# Swapping residues in a nanobody against an anti-sigma factor

The target is an anti-sigma factor from an Acidimicrobiia bacterium.

Target sequence: MPDAADSEHAVIRLDLPAHPRYVSAARVVAASLGAEAGLSVDELDDLRLGVGELVATLIDGAGPEARLGLAYTTNADAVTVTGAISGSSRHAEPDDLTRRILSAVTDTYELDGGSFSLTKTRGEF

Starting nanobody, numbered sequentially: QVQLVESGGGLVQPGRSLRLSCAASGYTFGILIMAWYRQAPGKQRELVASINIFGSIEYADSVKGRFTISRDNGKNTVYLQMNSLKPEDTAVYYCNVNNKRYWGQGTQVTVSS

Backbone model:
Amino acid sequence: MPDAADSEHAVIRLDLPAHPRYVSAARVVAASLGAEAGLSVDELDDLRLGVGELVATLIDGAGPEARLGLAYTTNADAVTVTGAISGSSRHAEPDDLTRRILSAVTDTYELDGGSFSLTKTRGEF
Amino acid sequence: QVQLVESGGGLVQPGRSLRLSCAASGYTFGILIMAWYRQAPGKQRELVASINIFGSIEYADSVKGRFTISRDNGKNTVYLQMNSLKPEDTAVYYCNVNNKRYWGQGTQVTVSS
């Protein structure tokens, strides 16, 4: 068990071009940390989908020179992922389908301007 | 939810210095980009400086060499050291995290002889 004082730390950070080819890398890192946090197979599928949707949304609004920063952390039972676009002043909005998917596959999420966060928590079984 | 607390603004004479600070409270995971923007009366809000967790820094051309952005990782605090202040630097200065759309009240900097 890690020491608990200010225990929310990034475990992995990525600095990527804001380009669709790197969405799979973002999803794979999330799944690796989710497995360590004890997420079930279905919860890992949800996490990958949520990360994929949020990353794709940020990239869609970004210009060609934009960078995507990602930070992943775990605490006892959960994975939190935060992403932010730099190098772009234009940010896309998710459509209604994307919002419904995110609500279904995450415990919480926020998408605001050039950034997102999401959390997926291990179920009780 | 990150809560941001801006401070350090004021009224100063040209050529003097001010240091702005913005502390993130609530220990929000994933502060990837911290930035200062400013808005002068009648003008659009503009980026002054930004810093990310990988060490990349941007400055507006108008402040290069005079302003320095820095971050204290242990305190989740971003600073703007503003040296050699000019009347043209008069503005409300806003802290921003991760390019989020919402803005606080900011801190007024007034440079006047």

All structures and outcomes here are computed: a structure prediction judges each design, and nothing is measured in an assay.

## Step 1: asparagine in place of Gly30

How does this swap in the binder's CDR1 compare with the parent, the best design so far?

Result: It underperforms badly in silico. Gly30 only grazes target Ala71 and Thr82, and the variant cannot be placed reliably, so the cause is unclear. The parent stays.

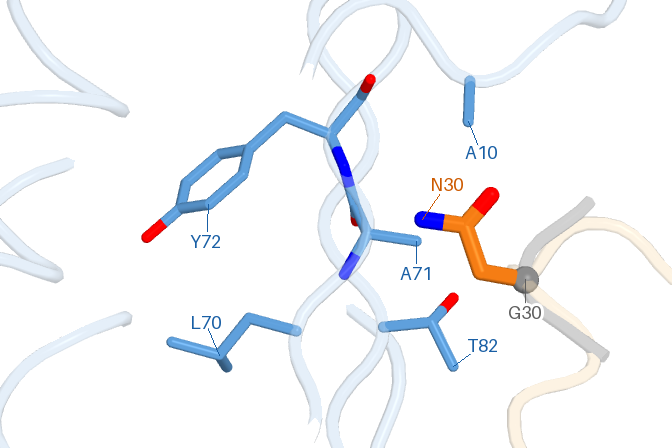
Asparagine in place of Gly30, overlaid on the parent's pose near target Ala71 and Thr82, with the old side chain gray, the new orange and target residues blue. The close-ups each come from a single predicted structure, whose polar contacts are dashed; the discussion ignores those that don't recur across predictions.

## Step 2: asparagine in place of Lys100

What does a neutral amide do here in CDR3?

Result: Predicted binding is greatly reduced, and the swap is dropped. Lys100 forms a salt bridge with target Glu110 and a hydrogen bond to Ser115. Losing these may matter in this parent, though the variant has no dependable pose to inspect.

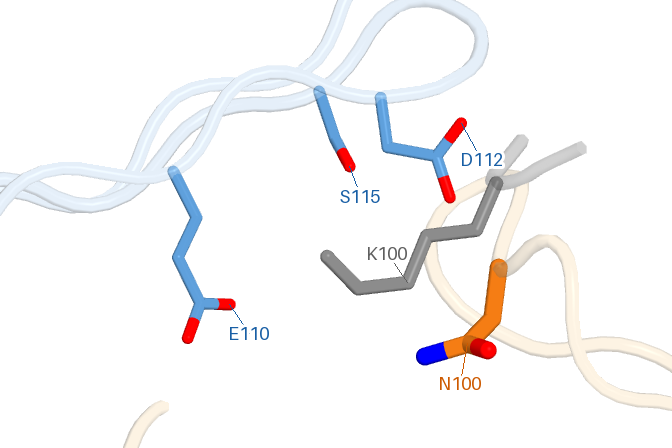
Asparagine in place of Lys100, with target Glu110, Asp112 and Ser115.

## Step 3: asparagine in place of Gly30, arginine in place of Lys100, methionine in place of Arg101

How does Asn30 fare alongside two CDR3 swaps?

Result: The trio outperforms the parent in silico and replaces it. In a shifted pose, Asn30 hydrogen-bonds to target Thr73 and, through its backbone, Thr82. Arg100 preserves lysine's bonds and adds contact with target Asp112. Met101 gives up a salt bridge to target Glu93 but keeps the backbone bond to Asp112. No swap earns sole credit, and Asn30's effect evidently depends on its company.

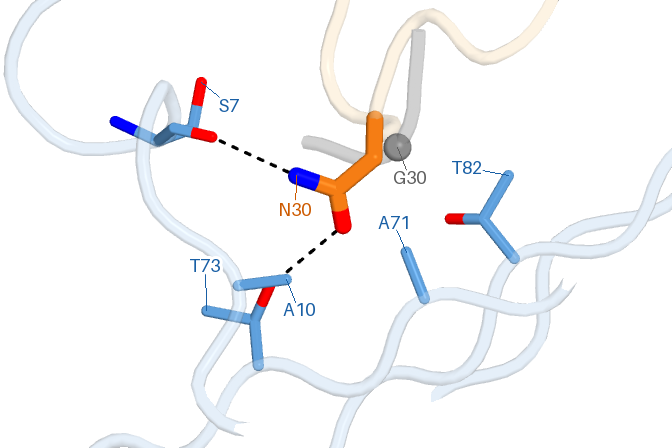
Asparagine in place of Gly30, with target Ala71, Thr73 and Thr82.

## Step 4: lysine in place of Tyr27

What follows from a positive charge here in CDR1?

Result: Predicted binding is improved, giving a new parent. Tyr27 touches target Ala4, whereas Lys27 lies against Glu8, plausibly favored by the opposite charge. The pose moves again: binder Phe29 gains a backbone hydrogen bond to target Arg13 and contact with Ala10 and Ile12, while binder Asn30 loses its hydrogen bonds. The benefit may come partly from this repositioning.

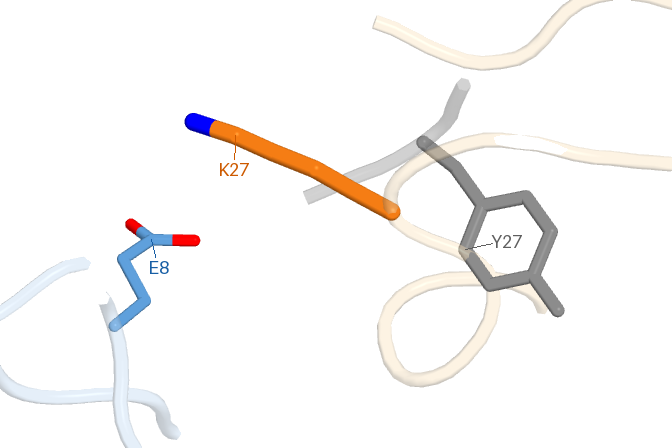
Lysine in place of Tyr27 beside target Glu8, with the old binder overlaid on the new pose.

## Step 5: tyrosine in place of Phe29, histidine in place of Leu32, tryptophan in place of Asn99

How does the interface take these rings?

Result: The variant is far inferior by the score, lacks a credible pose and is discarded. Phe29 lies among target Ala10, Ile12 and Ala71. Leu32 covers the strand surface at target Gly69 to Ala71 and Thr82 to Ala84, and Asn99 hydrogen-bonds to the backbone of target Ile85 and Gly114. Added bulk or polarity could upset any of these fits.

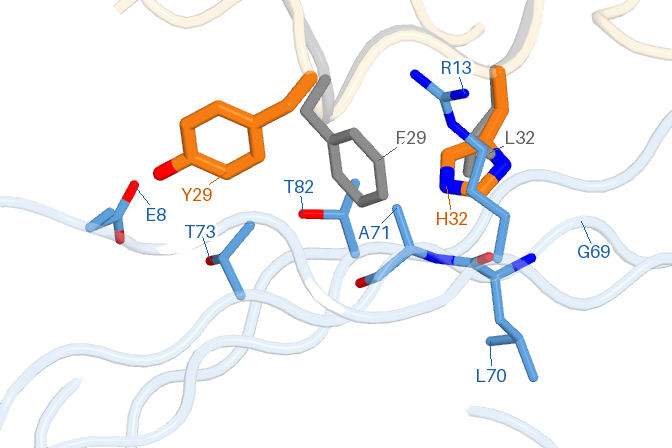
Histidine in place of Leu32 and tyrosine in place of Phe29, overlaid on the parent's pose near target Arg13, Leu70 and Ala71.

## Step 6: glutamate in place of Phe29, leucine in place of Asn30, threonine in place of Asn52, glutamine in place of Asn99

What happens when all three CDRs change?

Result: Predicted binding is reduced, so the parent stands. Glu29 keeps the backbone bond to target Arg13, and Leu30 extends to target Thr73 and Thr80. However, Thr52 loses the hydrogen bond to target Ser86, and Gln99 loses the one to Gly114. Those losses may contribute, but neither is tested alone.

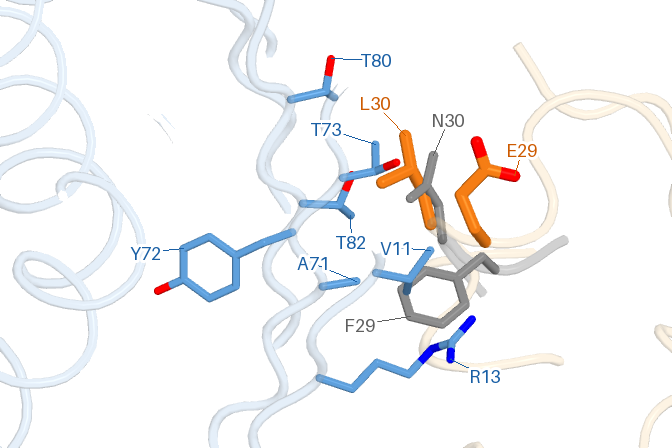
Glutamate in place of Phe29 and leucine in place of Asn30, with target Val11, Arg13, Thr73 and Thr82.

## Step 7: tyrosine in place of Lys27, glycine in place of Asn30, valine in place of Leu32, lysine in place of Arg100

How do three starting residues combine with a shorter side chain at 32?

Result: This set underperforms in silico and is not kept. Tyr27 trades target Glu8 for Thr73 and Thr80, Gly30 makes a backbone bond to target Thr82, and Lys100, like arginine now, only brushes the target. Val32 no longer reaches target Thr82 or Gly83, and binder Phe29 loses contact with target Ala10 and Ile12. Thinner packing may explain the decline.

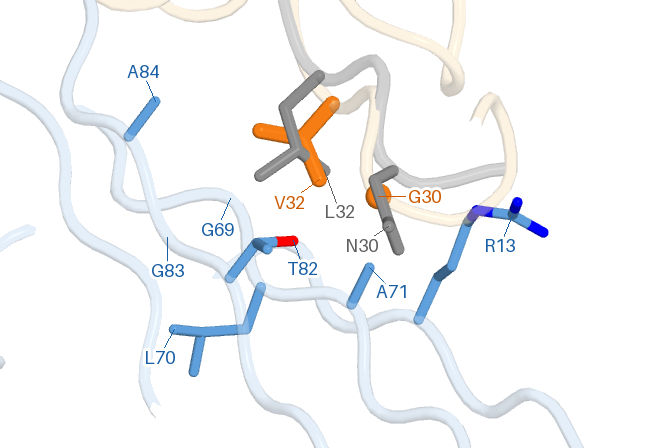
Valine in place of Leu32 and glycine in place of Asn30, with target Gly69, Ala71, Thr82 and Ala84.

## Step 8: aspartate in place of Phe29, serine in place of Asn52, aspartate in place of Glu58, asparagine in place of Arg100

What do smaller polar side chains bring?

Result: The design is superior by the score and becomes the parent. Asp29 gives up the ring's broad contacts, touches target Val11 and retains the backbone bond to Arg13. Ser52 and Asp58 lose hydrogen bonds to target Ser86 and Gly87, respectively. Asn100 gains one to target Asp112, and binder Met101 picks up target Thr82. The contacts do not clearly explain the gain. Unlike in step 2, position 100 has no salt bridge to lose, which may be why asparagine is tolerated.

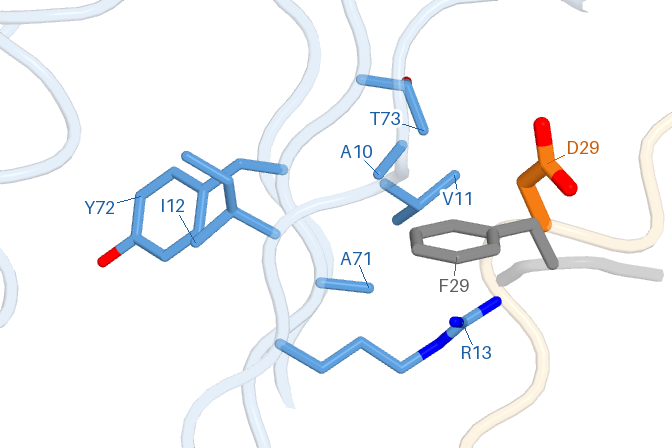
Aspartate in place of Phe29, with target Val11, Ile12 and Arg13.

## Step 9: asparagine in place of Ser56

What does a larger polar group do here in CDR2?

Result: Predicted binding is essentially unchanged, and Ser56 stays. Serine has no lasting contact, and asparagine merely skims target Asp15, Arg67 and Ser86, suggesting a peripheral position.

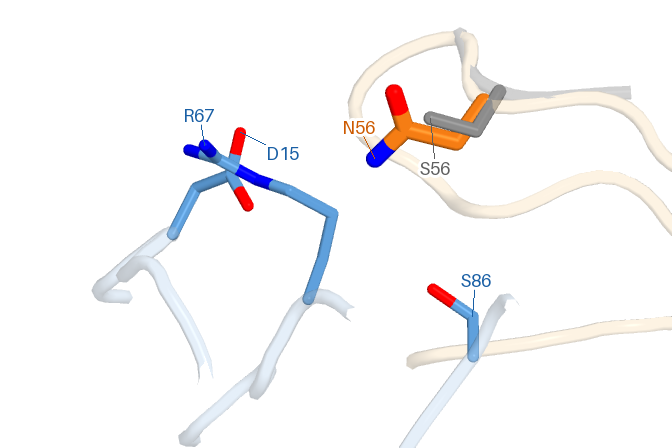
Asparagine in place of Ser56, with target Asp15, Arg67 and Ser86.

## Step 10: leucine in place of Asp29, alanine in place of Asn30, valine in place of Ile31, methionine in place of Phe54

How does this nonpolar set compare?

Result: It underperforms severely in silico, yields no trustworthy pose and is dropped. In the parent, Asp29 and Asn30 touch target Val11 and Thr82, respectively, and Ile31 grazes Arg13. Phe54 rests against target Arg13, Leu14 and Asp15, so losing its flat ring is one possible cause.

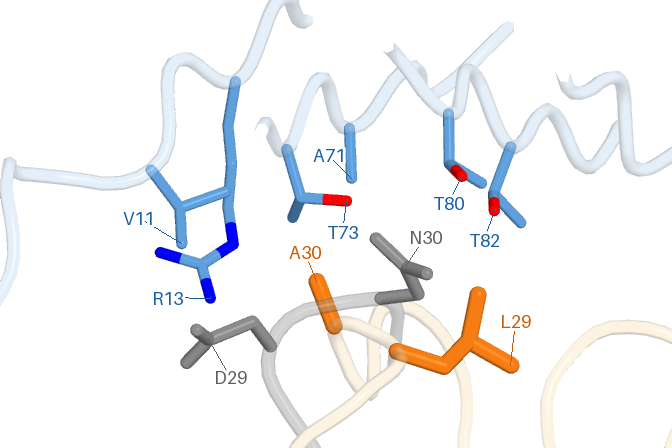
Leucine in place of Asp29 and alanine in place of Asn30, overlaid on the parent's pose near target Val11, Arg13 and Thr82.

## Step 11: isoleucine in place of Asn30

What does a branched hydrophobic side chain do here?

Result: The variant ties with the parent in silico, and Asn30 stays. Both residues simply lean on target Thr82, so greater hydrophobicity alone seems to add nothing.

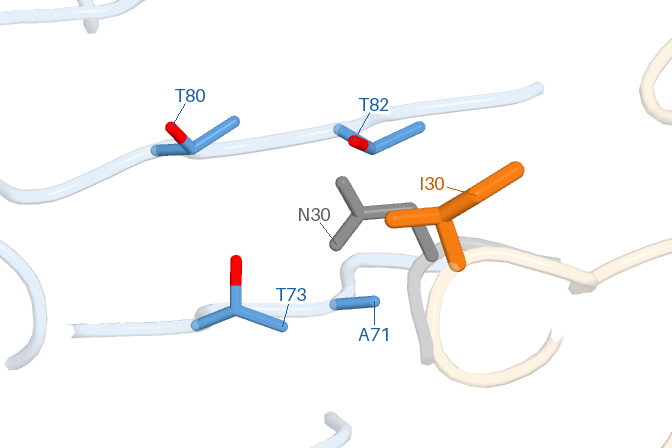
Isoleucine in place of Asn30, with target Thr73, Thr80 and Thr82.

## Step 12: histidine in place of Asn30

And a polar ring at the same position?

Result: Predicted binding is improved, and His30 is carried forward. Where asparagine meets only target Thr82, histidine spans Ala71 to Thr73 and Thr80 to Thr82, hydrogen-bonding to Thr73 and Thr82. A flat ring that can donate and accept hydrogen bonds appears well suited to these threonine-rich strands.

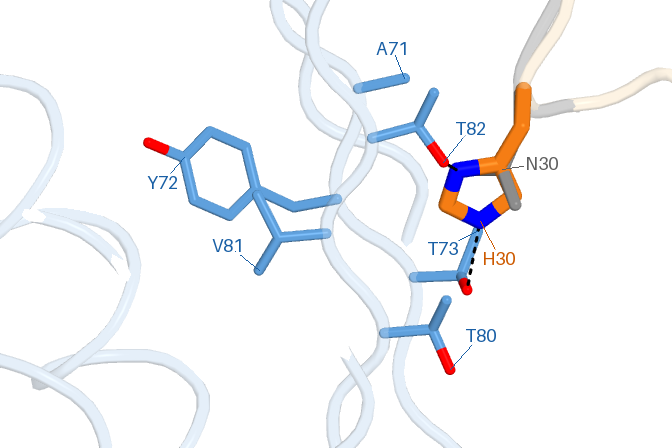
Histidine in place of Asn30, with target Ala71, Thr73, Thr80 and Thr82.

## Step 13: phenylalanine in place of Asp29, lysine in place of Leu32, valine in place of Asn99

How does Phe29 fare with these partners?

Result: Predicted binding falls sharply, no reliable pose emerges, and the parent remains. Earlier parents accommodate Phe29, so suspicion falls more on the others. Lys32 would bring charge to the largely nonpolar patch around target Leu70, and valine's side chain cannot hydrogen-bond to the target backbone as asparagine's can.

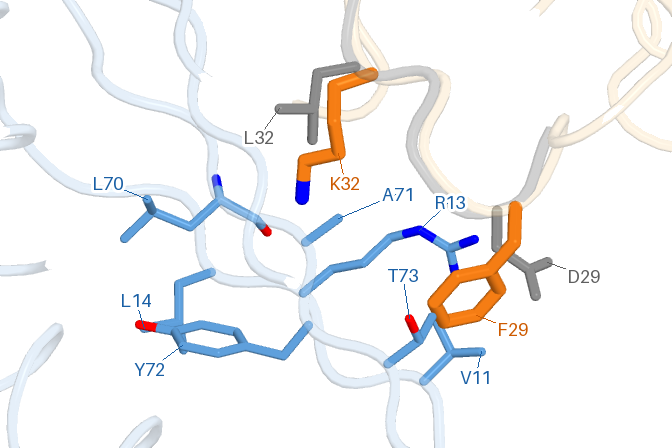
Lysine in place of Leu32 and phenylalanine in place of Asp29, overlaid on the parent's pose near target Val11, Arg13 and Leu70.

## Step 14: methionine in place of Leu32, valine in place of Ile33, proline in place of Asn99, tyrosine in place of Asn100

What comes of reshaping CDR1 and CDR3 together?

Result: The variant is markedly inferior by the score and is discarded, its placement uncertain. The swaps alter Leu32's broad contact and shorten Ile33, which touches target Ala84 and Ser86. Proline removes Asn99's amide and constrains the loop, while tyrosine adds bulk where Asn100 now only skims target Asp112 and Gly113. Any could be responsible.

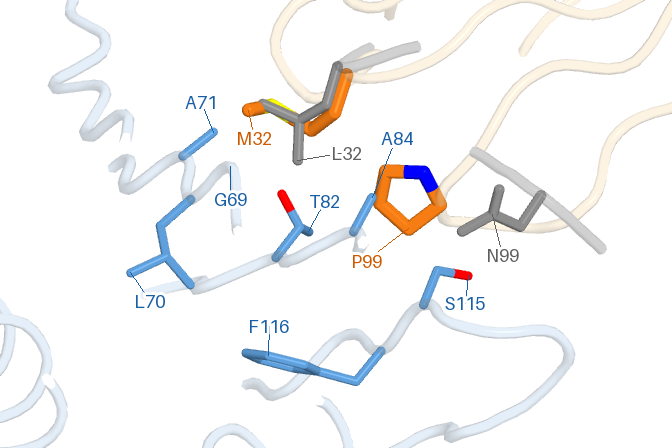
Methionine in place of Leu32 and proline in place of Asn99, with target Leu70, Ala84 and Ser115.

## Step 15: tryptophan in place of Ile53, threonine in place of Asn99, leucine in place of Met101

How do these CDR2 and CDR3 swaps combine?

Result: The parent outperforms this variant in silico and is retained. Trp53 touches only target Arg13, as isoleucine does. Thr99 keeps the hydrogen bond to target Ile85 but loses that to Gly114. Met101 nestles against target Thr82, Ser115 and Phe116, whereas Leu101 just brushes Glu110 and Ser115. These losses may outweigh a new bond from binder Asn100 to target Gly113.

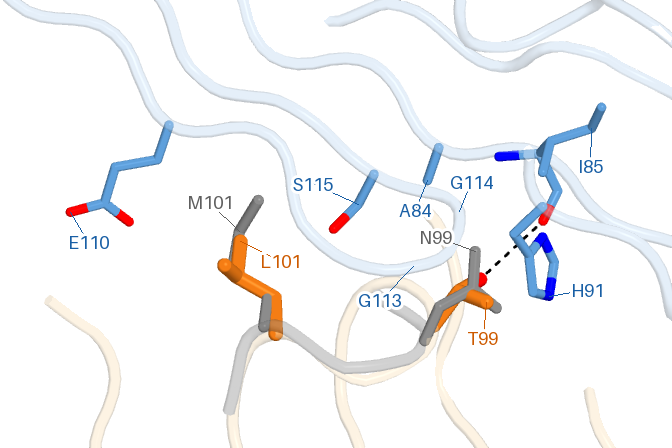
Threonine in place of Asn99 and leucine in place of Met101, with target Ile85, Gly114 and Ser115.

## Step 16: serine in place of Asp29

Does the charge at 29 matter?

Result: The two designs are about level by the score, so Asp29 stays. Serine trades contact with target Val11 for a hydrogen bond to Glu8 and preserves the backbone bond to Arg13. The charge appears dispensable.

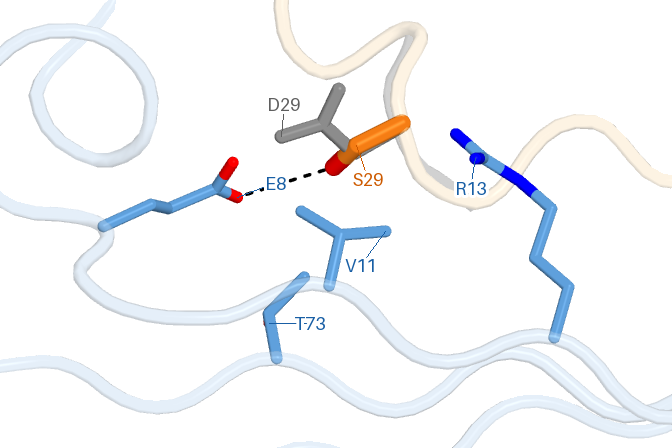
Serine in place of Asp29, with target Glu8, Val11 and Arg13.

## Step 17: tyrosine in place of Phe54, histidine in place of Asn98, histidine in place of Asn100

What do polar rings do at these positions?

Result: Predicted binding is much reduced, without a convincing pose, and the swaps are dropped. Tyrosine adds a hydroxyl where Phe54 meets target Arg13 to Asp15. His98 might crowd target Ala84 or disturb Asn98's backbone bond to Ser115, while Asn100 has only light contacts to lose. The cause remains unresolved.

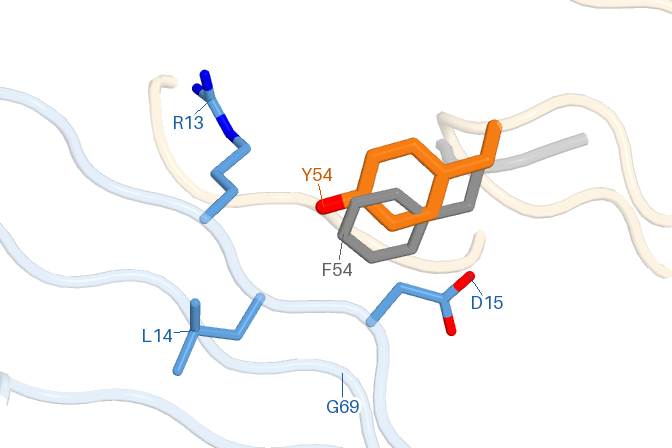
Tyrosine in place of Phe54, overlaid on the parent's pose near target Arg13, Leu14 and Asp15.

## The resulting design

The best design comes from step 12 and carries Lys27, Asp29, His30, Ser52, Asp58, Asn100 and Met101. It far outperforms the start in silico, with a confidently predicted interface.

Final sequence: QVQLVESGGGLVQPGRSLRLSCAASGKTDHILIMAWYRQAPGKQRELVASISIFGSIDYADSVKGRFTISRDNGKNTVYLQMNSLKPEDTAVYYCNVNNNMYWGQGTQVTVSS

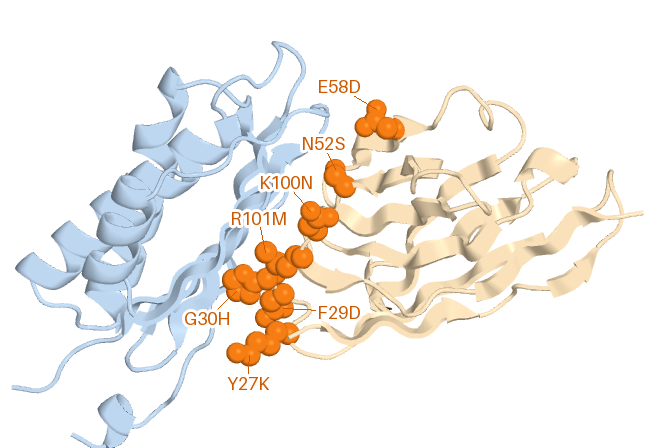
The final complex, with the target pale blue, the binder pale orange and side chains that differ from the start as orange spheres.

## What this target wants from a binder

The predictions favor a CDR1 that covers the target's strands: a hydrogen-bonding ring, His30, at target Thr73 and Thr82, with hydrophobic Leu32 and Ile33 around target Leu70 and Ala84. Single swaps support both His30 and Lys27. At binder position 29, the backbone bond to target Arg13 persists across several side chains, and aspartate or serine serves equally well.

In CDR2, the favored design sets nonpolar Ile53 and Phe54 against target Arg13. In CDR3, it uses compact Asn98 beside target Ala84 and Ser115, Asn99 to bond with the backbone of target Ile85 and Gly114, and flexible Met101 to reach target Phe116.

The predictions argue against replacing Leu32, Phe54 or Asn99: every variant that does so underperforms, although always with other swaps present. They also caution against moving a swap between parents untested, since asparagine at 30 or 100 fares badly alone in the start yet belongs to improved combinations.